Reading a Strand-and-Helix Interface, One Mutant at a Time

The target is a phage ABA sandwich domain-containing protein from Oligoflexia bacterium, and the sequence used here may be just one domain of it. The binder is a 79-residue minibinder. Every structure and every binding outcome below is computed, not measured, so whether any of these designs really binds is unknown.

The target chain reads: MPTLWQKNGNESPRKDSHIMDAGRKLDSLIAQHVFPELFEGIDIPQFSTDLNVAWKVVEEICGRTIQLQLSGNRIWRARFHISEAHTLETRDHAGLGSTPAQAICLAALAVKGVKP

The binder starts out as: MTLEEVVEKAKNQEGVLEYYKGSVRIEAEYVKDEDGDLYIEHVHIFPNRPISQKELDEILELADYNDELLQLAAEILKQ

Modelled complex:
């Protein structure tokens, strides 16, 4: 499937897409890295394709106080503002997607340091 | 943002209007196009709770067709 940046016109043999498609592969990465003790690869929730499910990702990343900004119209940016209690620092992690659910999942992987 | 700040931004043909859907804060960015018409270019949503897909669709529809937001922007630009 084509992505925002690349596609056959780039001629790169590797697919250096910075935006992973929503779907089972992205959902598996979320289960693996955001919920490492809860899911095994058979009944993975549709985190990246169903916004109602994506909120479980947000709750896991943010805890009791949601610190998320969703910005967009046709292309969505999700930005987590993560406060570290022991350092008093806030760090921003963002993801771009064609839907808010995809953007949330990509931002959550960024929080976990995962390059999809 | 004070009223004076909003008016100053409107004179520069861009600005942000704060809006709420229940307890969820939205910032709607408005711009003036080449023909002088105002429209909402982007929305920024600051959820304090999960929002459903239906609520998100309602937020976007309100940004596209919310006469109150566009009337407010138009009033600001007249000043």
């Amino acid at each position: 499937m084509p992505t925002l940046w690349q596609k056959n016109g780039n001629e790169s043999p590797r697919k250096d897409s910075h935006i992973m498609d929503a779907g089972r592969k992205l959902d598996s990465l979320i289960a693996q890295h955001v919920f490492p003790e809860l899911f095994e690869g058979i009944d993975i929730p549709q985190f990246s394709t169903d916004l109602n499910v994506a909120w479980k990702v947000v709750e896991e990343i943010c805890g009791r106080t949601i610190q998320l900004q969703l910005s967009g119209n046709r292309i969505w940016r999700a930005r987590f503002h993560i406060s570290e209690a022991h350092t008093l620092e806030t760090r921003d992690h963002a993801g771009l997607g064609s839907t808010p659910a995809q953007a949330i999942c990509l931002a959550a992987l960024a929080v976990k340091g995962v390059k999809p | 943002m004070t009223l004076e700040e909003v008016v100053e931004k409107a004179k520069n043909q861009e600005g942000v209007l704060e809006y709420y859907k229940g307890s969820v804060r939205i910032e709607a960015e408005y711009v003036k196009d080449e023909d002088g018409d105002l429209y909402i270019e982007h929305v920024h949503i600051f959820p304090n709770r999960p929002i459903s897909q239906k609520e998100l669709d309602e937020i976007l529809e309100l940004a596209d067709y919310n006469d109150e937001l566009l009337q407010l922007a138009a009033e600001i630009l007249k000043q």

The site on the target combines a strand and a helix. The strand residues L68, Q69, L70, S71 and G72 form one edge, with W76 nearby. Helix residues L51, N52, W55 and E59 lie alongside, P100 adds a further greasy spot, and the loop residues W5, K7, N8, I66 and N73 fill in the rim. The site is therefore mixed: exposed tryptophans and leucines that favor nonpolar partners, beside a strand edge with polar groups to satisfy.

The starting binder meets it with three elements. In its third strand, V43 and I45 pair backbone to backbone with the target's G72 and L70, I45 also rests on W76, and H44 hydrogen-bonds to Q69 and S71. In the loop that follows, F46 covers Q69, while P47, P50 and I51 gather around W55. On its second helix, L56 and L60 reach W76, and L56 also meets P100. Each mutant below is compared with the working design, meaning the best one so far.

We begin in the binder's loop with F46R/P50Q. Looking at this pair, the predicted binding verdict is strongly unfavorable. F46 had been covering the target's Q69 and P50 had been leaning on W55; in the mutant, neither new side chain is placed with any confidence. A likely factor is that nonpolar surface gives way to a charged and a polar side chain, though the pair can't be split. The starting binder remains the working design.

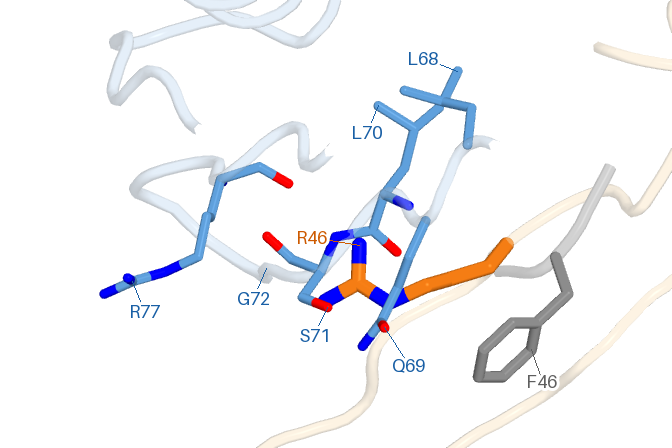
F46R laid onto the earlier design's pose, with the old side chain in gray, the new one in orange and target residues, including Q69 and S71, in blue. Only one of the repeated predictions is pictured each time, with dashes for its possible hydrogen bonds; the text counts only contacts that most of the models share.

Next is Q53H, a single edit on the binder's second helix. If the binder takes on Q53H, its engagement with the target will likely be impaired. Q53 sits at the margin, lightly touching the target's L51 and N52, and H53 keeps only the touch on L51. That is a small loss, and it may not be the whole story. Q53 stays.

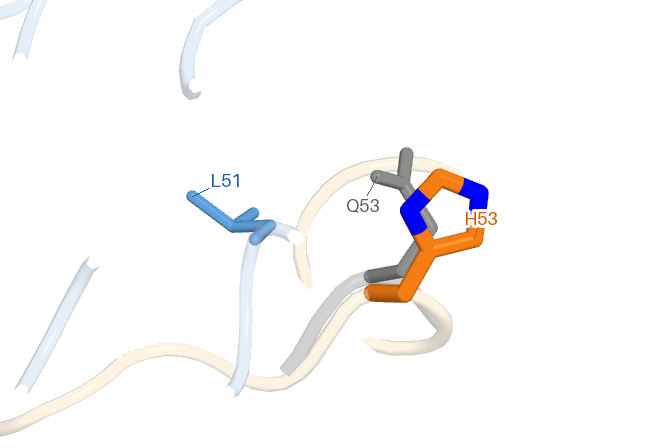
Q53H in close-up, beside the target's L51.

H42D is another single edit, this time in the binder's third strand. For the H42D variant, we'd expect binding to be stronger than the working design's. H42 has no lasting contact with the target, and D42 manages only a light one with S71. Because the edit stands alone, the predicted gain belongs to it, but so slight a contact hardly explains it. D42 joins the working design.

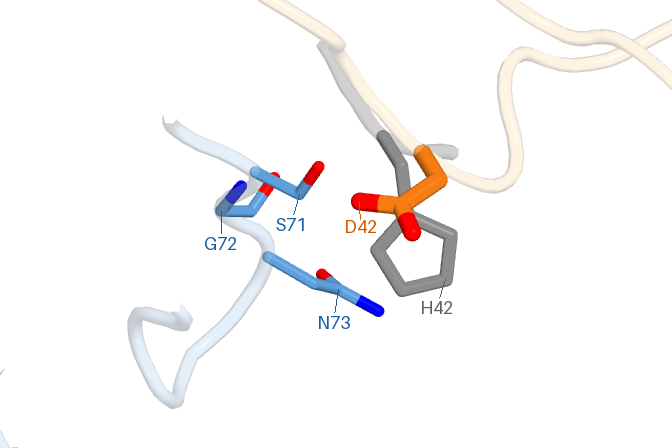
H42D in close-up, with the target's S71, G72 and N73.

E41D/R49A pairs a strand residue with a loop residue. Looking at the two together, the predicted verdict is unfavorable. Position 41 touches nothing steadily before or after, and A49 keeps the same faint contacts with the target's W55 and I66 that R49 had. Elsewhere, Q53 gains P100, L56 gains L70 and L60 gains G72. The contacts don't account for the drop. The working design is unchanged.

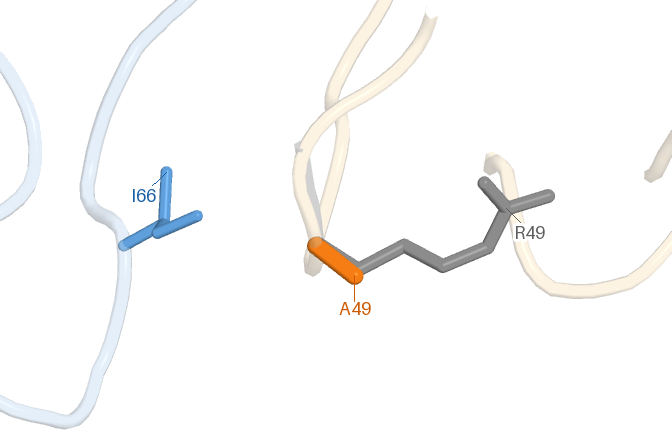
R49A in close-up, near the target's I66.

V43Y/P47M changes one residue in the strand and one in the loop after it. If the binder takes on both, its engagement with the target will likely be badly impaired. Y43 grazes the same target residues as V43 did: L70, S71 and G72. M47 still packs against W55 and adds L70, and L56 picks up L51. On paper nothing is lost, so the contacts leave this result unexplained. V43 and P47 stay.

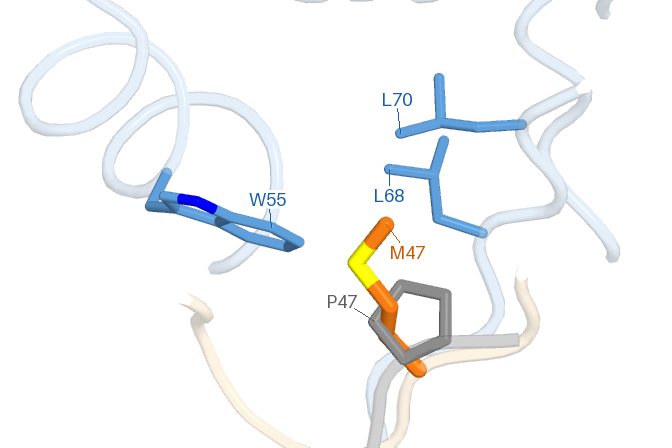
P47M in close-up, with the target's W55, L68 and L70.

D42W/I51W places a tryptophan in the strand and another in the loop. For this variant, we'd expect binding to be much weaker than the working design's. W42 trades a light touch on S71 for contact with S71, G72, N73, I75 and R77, while W51 keeps both the backbone hydrogen bond to W55 and the packing against it. One plausible reason is that a large aromatic side chain suits this mostly polar stretch poorly, however many neighbors it finds. The working design keeps D42 and I51.

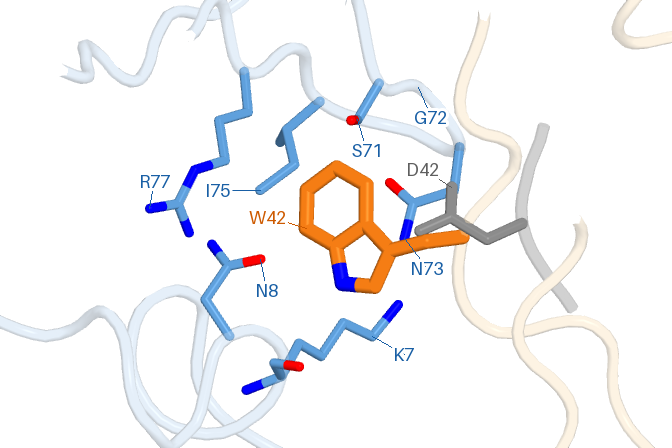
D42W in close-up, among target residues including S71, G72, N73 and R77.

D42N/N48Y returns to position 42 and adds a loop edit. Looking at this pair, the predicted verdict is unfavorable. The side chain of N42 gains a hydrogen bond to the backbone of the target's G72, Y48 brushes I66 much as N48 did, and H44 and L56 pick up packing on S71 and L51. The listed contacts improve while the prediction worsens, and they don't say why. Neither edit is kept.

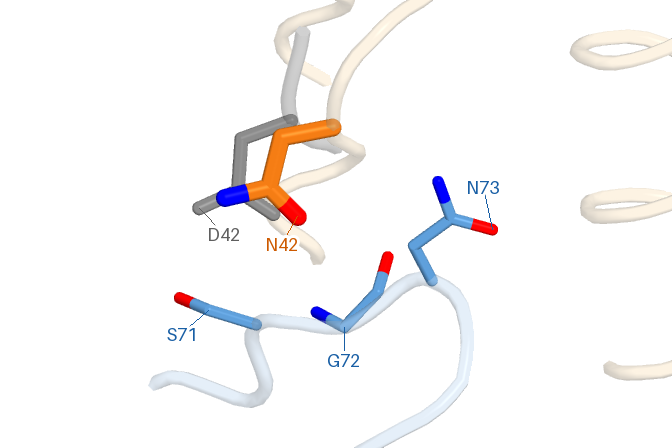
D42N in close-up, with the target's S71, G72 and N73.

R49M/L60P combines a loop edit with one inside the second helix. If the binder takes on both, its engagement with the target will likely be severely impaired. L60 rests on the target's W76, and P60 has no steady contact at all; M49 keeps a faint touch on W55 but loses I66. Proline is a poor fit within a helix, which probably contributes, though R49M was changed too. Both original residues stay.

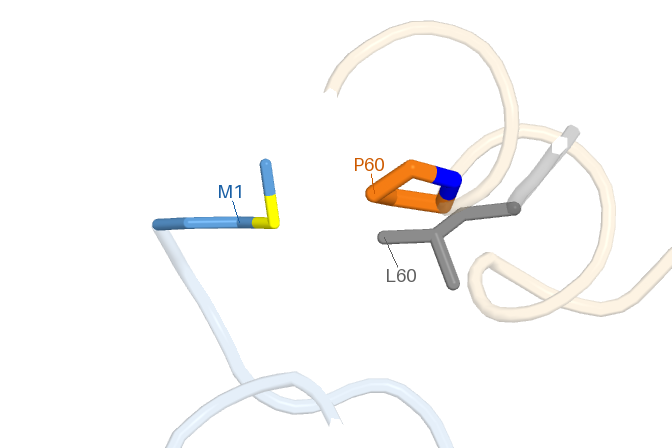
L60P, with the old binder laid onto the new pose and the target's M1 shown.

P50D/I51L alters two neighbors in the loop. For this variant, we'd expect binding to be far weaker than the working design's. P50 and I51 both pack on the target's W55, and I51's backbone hydrogen-bonds to it as well; neither replacement is placed confidently. Putting an acid where a nonpolar residue met a tryptophan, with the target's acidic E59 close by, is a likely handicap. P50 and I51 remain.

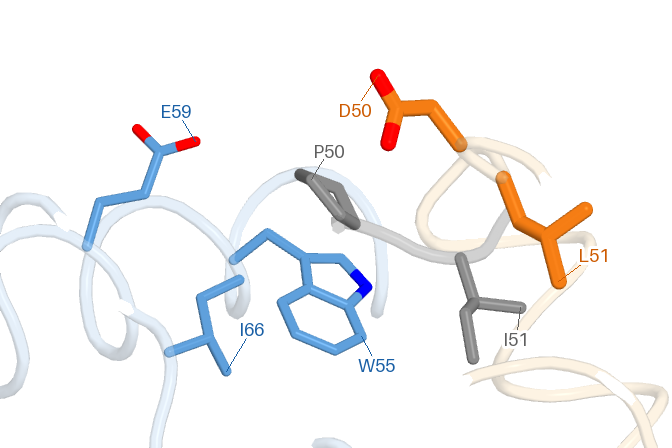
P50D and I51L laid onto the earlier design's pose, near the target's W55, E59 and I66.

E41W/L56Q pairs a strand edit with a helix edit. Looking at the two together, the predicted verdict is heavily unfavorable. E41 had no steady partner, but L56 was packing on the target's W76 and P100, and the model can no longer settle either residue. Swapping a greasy side chain for a polar one against such nonpolar neighbors probably hurts, although W41 may share the blame. The working design stands.

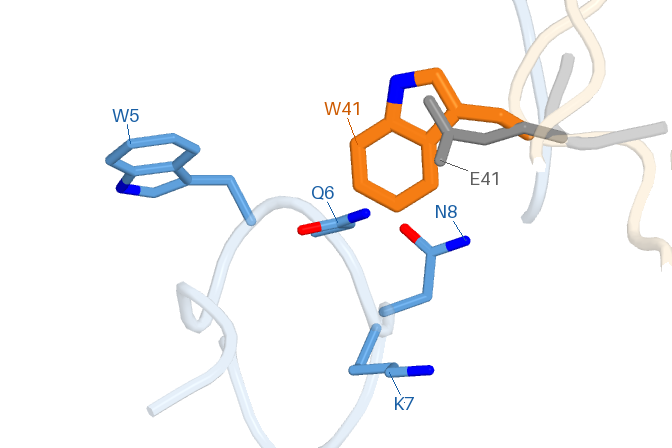
E41W in close-up, around the target's W5, Q6, K7 and N8.

F46Y/S52T makes two modest changes in the loop. If the binder takes on both, its engagement with the target will likely be enhanced. Y46 keeps the packing on Q69 and adds a hydrogen bond to it, and T52 touches L51 and N52 as lightly as S52 did. L56 gains L51, while H44 gives up its hydrogen bond to Q69. Tyrosine offers an aromatic ring plus a polar group, which plausibly suits Q69, but S52T can't be ruled out as a contributor. Both edits carry forward.

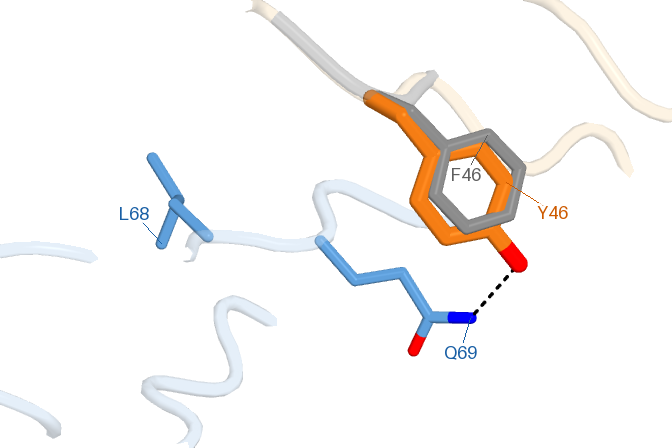
F46Y in close-up, with the target's L68 and Q69.

E41M/I45F changes two residues of the third strand. For this variant, we'd expect binding to be much weaker than the working design's. M41 now packs on the target's N8. F45 retains the backbone pairing with L70 and the packing on W76, and adds L70 and S71. Extra contact again comes with a worse prediction; perhaps the larger ring strains a spot that isoleucine fills well. E41 and I45 stay.

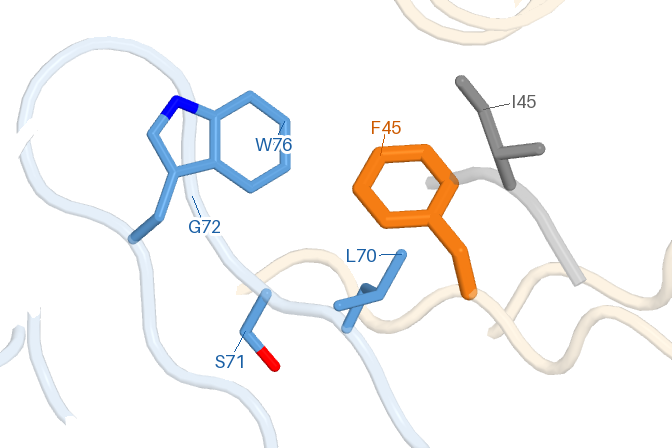
I45F in close-up, with the target's L70, S71, G72 and W76.

Q13G/E41K joins a loop position away from the interface to the strand position just discussed. Looking at this pair, the predicted verdict is favorable. Position 13 touches nothing steadily before or after. K41 gains a hydrogen bond to the target's N73, but its backbone makes it, so the lysine side chain can't simply be credited. With Q13G present too, the source of the gain stays open. Both edits enter the working design.

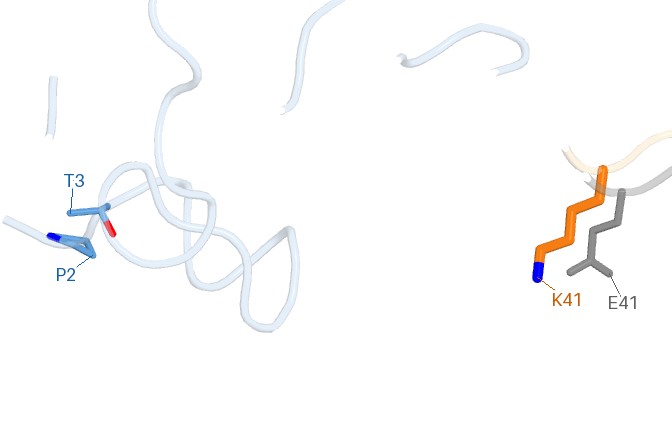
E41K in close-up, with the target's P2 and T3.

I51L/Q53M edits the loop and the start of the helix. If the binder takes on both, its engagement with the target will likely be impaired. L51 on the binder keeps the backbone hydrogen bond to W55 but loses the packing, while M53 gains the target's L51, W76 and P100. Around them, I45 swaps W76 for L70, H44 swaps S71 for Q69, and L56 swaps L51 for L70. The lost cover on W55 may outweigh what methionine adds. The working design is unchanged.

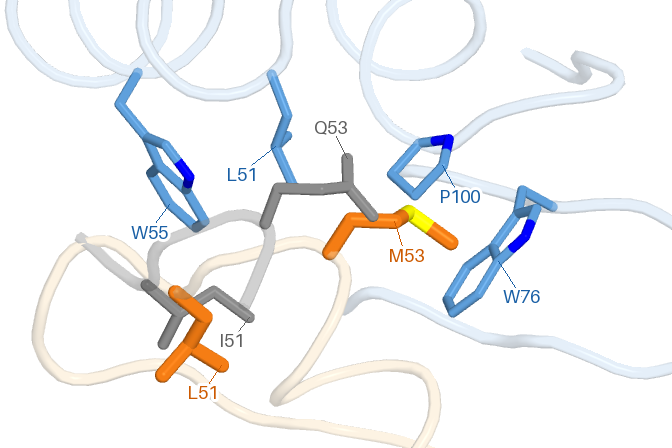
I51L and Q53M in close-up, with the target's L51, W55, W76 and P100.

D42Q/L60M works on the strand and the helix together. For this variant, we'd expect binding to be stronger than the working design's. Q42 packs on G72, where D42 made only light contact with G72 and N73. M60 keeps W76 and reaches W5 too, and V43 also gains W76. A long, flexible, nonpolar methionine plausibly suits a pair of tryptophans, but the two edits can't be separated. Both carry forward.

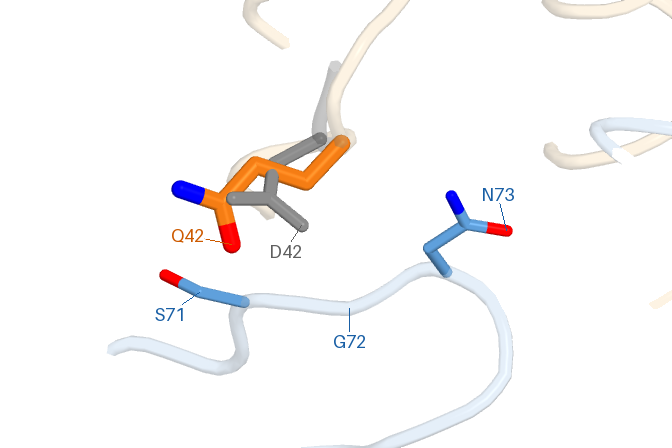
D42Q, with the old binder laid onto the new pose, near the target's S71, G72 and N73.

Q42S/I51T shortens one side chain in the strand and makes another, in the loop, more polar. Looking at this pair, the predicted verdict is strongly unfavorable. S42 loses contact with G72, and T51 keeps its backbone hydrogen bond to W55 without the packing. The whole pose shifts: K41 loses N73, and V43 loses both its pairing with G72 and its contact with W76. Smaller or more polar side chains probably hold these spots less well. Q42 and I51 stay.

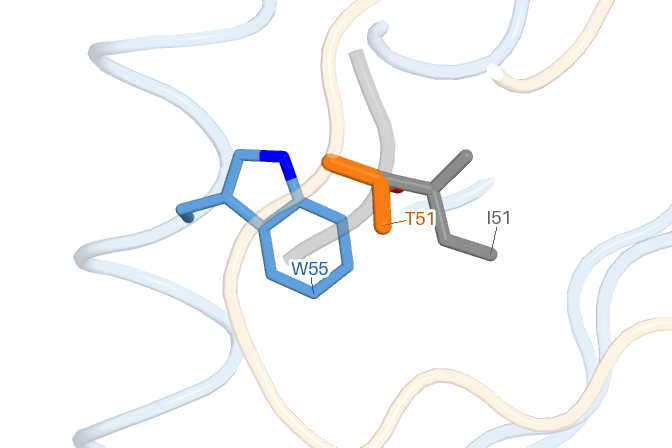
I51T in close-up, beside the target's W55.

H44E/L56N strikes the strand and the helix at once. If the binder takes on both, its engagement with the target will likely be drastically impaired. H44 hydrogen-bonds to Q69 and S71, and L56 packs on the target's L51, W76 and P100; neither substitute finds a dependable position. A polar asparagine is a poor match for that nonpolar cluster, which likely matters, while the share due to H44E is unknown. Neither is kept.

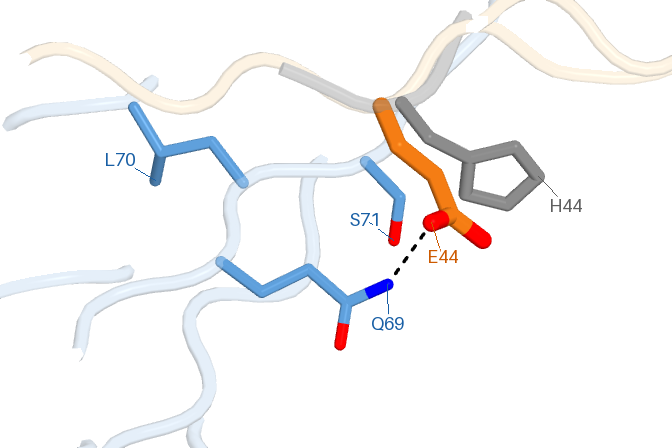
H44E in close-up, with the target's Q69, L70 and S71.

Y39S/I51V pairs the early part of the third strand with the loop. For this variant, we'd expect binding to be weaker than the working design's. V51 keeps both the hydrogen bond to W55 and the packing, but S39 loses Y39's contact with the target's N8. Further along, V43 lets go of W76 and H44 of its hydrogen bond to Q69, while Q42 gains S71. The lost tyrosine surface is a reasonable suspect, not a proven one. Y39 and I51 remain.

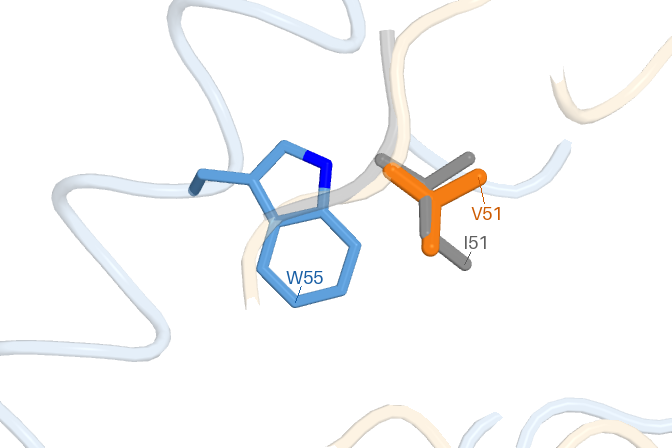
I51V in close-up, beside the target's W55.

The overall best is therefore the mutant that brought in D42Q/L60M. Against the starting binder it carries Q13G, E41K, H42Q, F46Y, S52T and L60M, and its predicted binding is far stronger. The model is confident in its interface, which is still not evidence of real binding.

The best design reads: MTLEEVVEKAKNGEGVLEYYKGSVRIEAEYVKDEDGDLYIKQVHIYPNRPITQKELDEIMELADYNDELLQLAAEILKQ

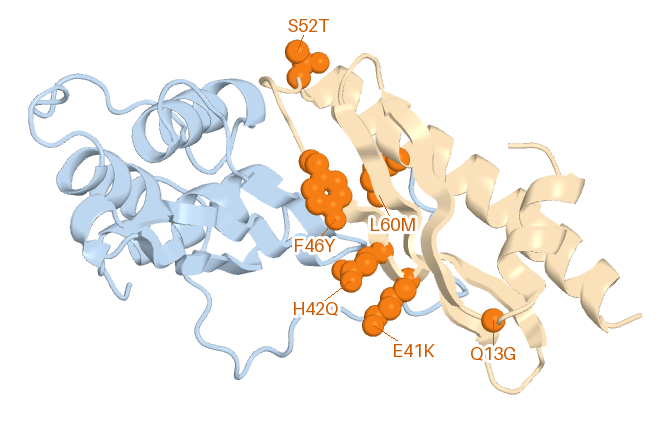
The whole final complex, with the target in pale blue, the binder in pale orange and the side chains that differ from the start as orange spheres.

So what does this target want from a binder? The predictions favor a strand that pairs with the target's L70 and G72, using compact nonpolar residues at V43 and I45. Tyrosine and phenylalanine there came with large predicted losses, each alongside a second edit. Between them, H44 offers polar contact to Q69 and S71, and a negative charge at that position looks risky.

Around W55, the predictions favor keeping P47, P50 and I51. Every replacement at these positions sat in a losing pair. Isoleucine at 51 looks best supported, since leucine, threonine, valine and tryptophan all failed to improve on it in company. At 46, an aromatic residue that can also hydrogen-bond to Q69 looks better than a charged one.

On the helix, L56 should stay nonpolar to meet the target's L51, W76 and P100, and position 60 wants a flexible nonpolar side chain for W5 and W76, never a proline. Q53 is best left alone: histidine there, tested by itself, is predicted to weaken binding.

The strand's rim is subtler. At 42, aspartate beat histidine in a clean comparison, and glutamine later replaced it in a winning pair, while tryptophan, asparagine and serine appeared in losing ones. Being polar isn't enough. Lysine at 41 came with a gain, but its side chain hasn't earned the credit on its own.

The broadest caution concerns counting contacts. Several mutants touched more of the target and were still predicted to bind worse. The predictions favor matching size and polarity to each neighbor over simply adding bulk.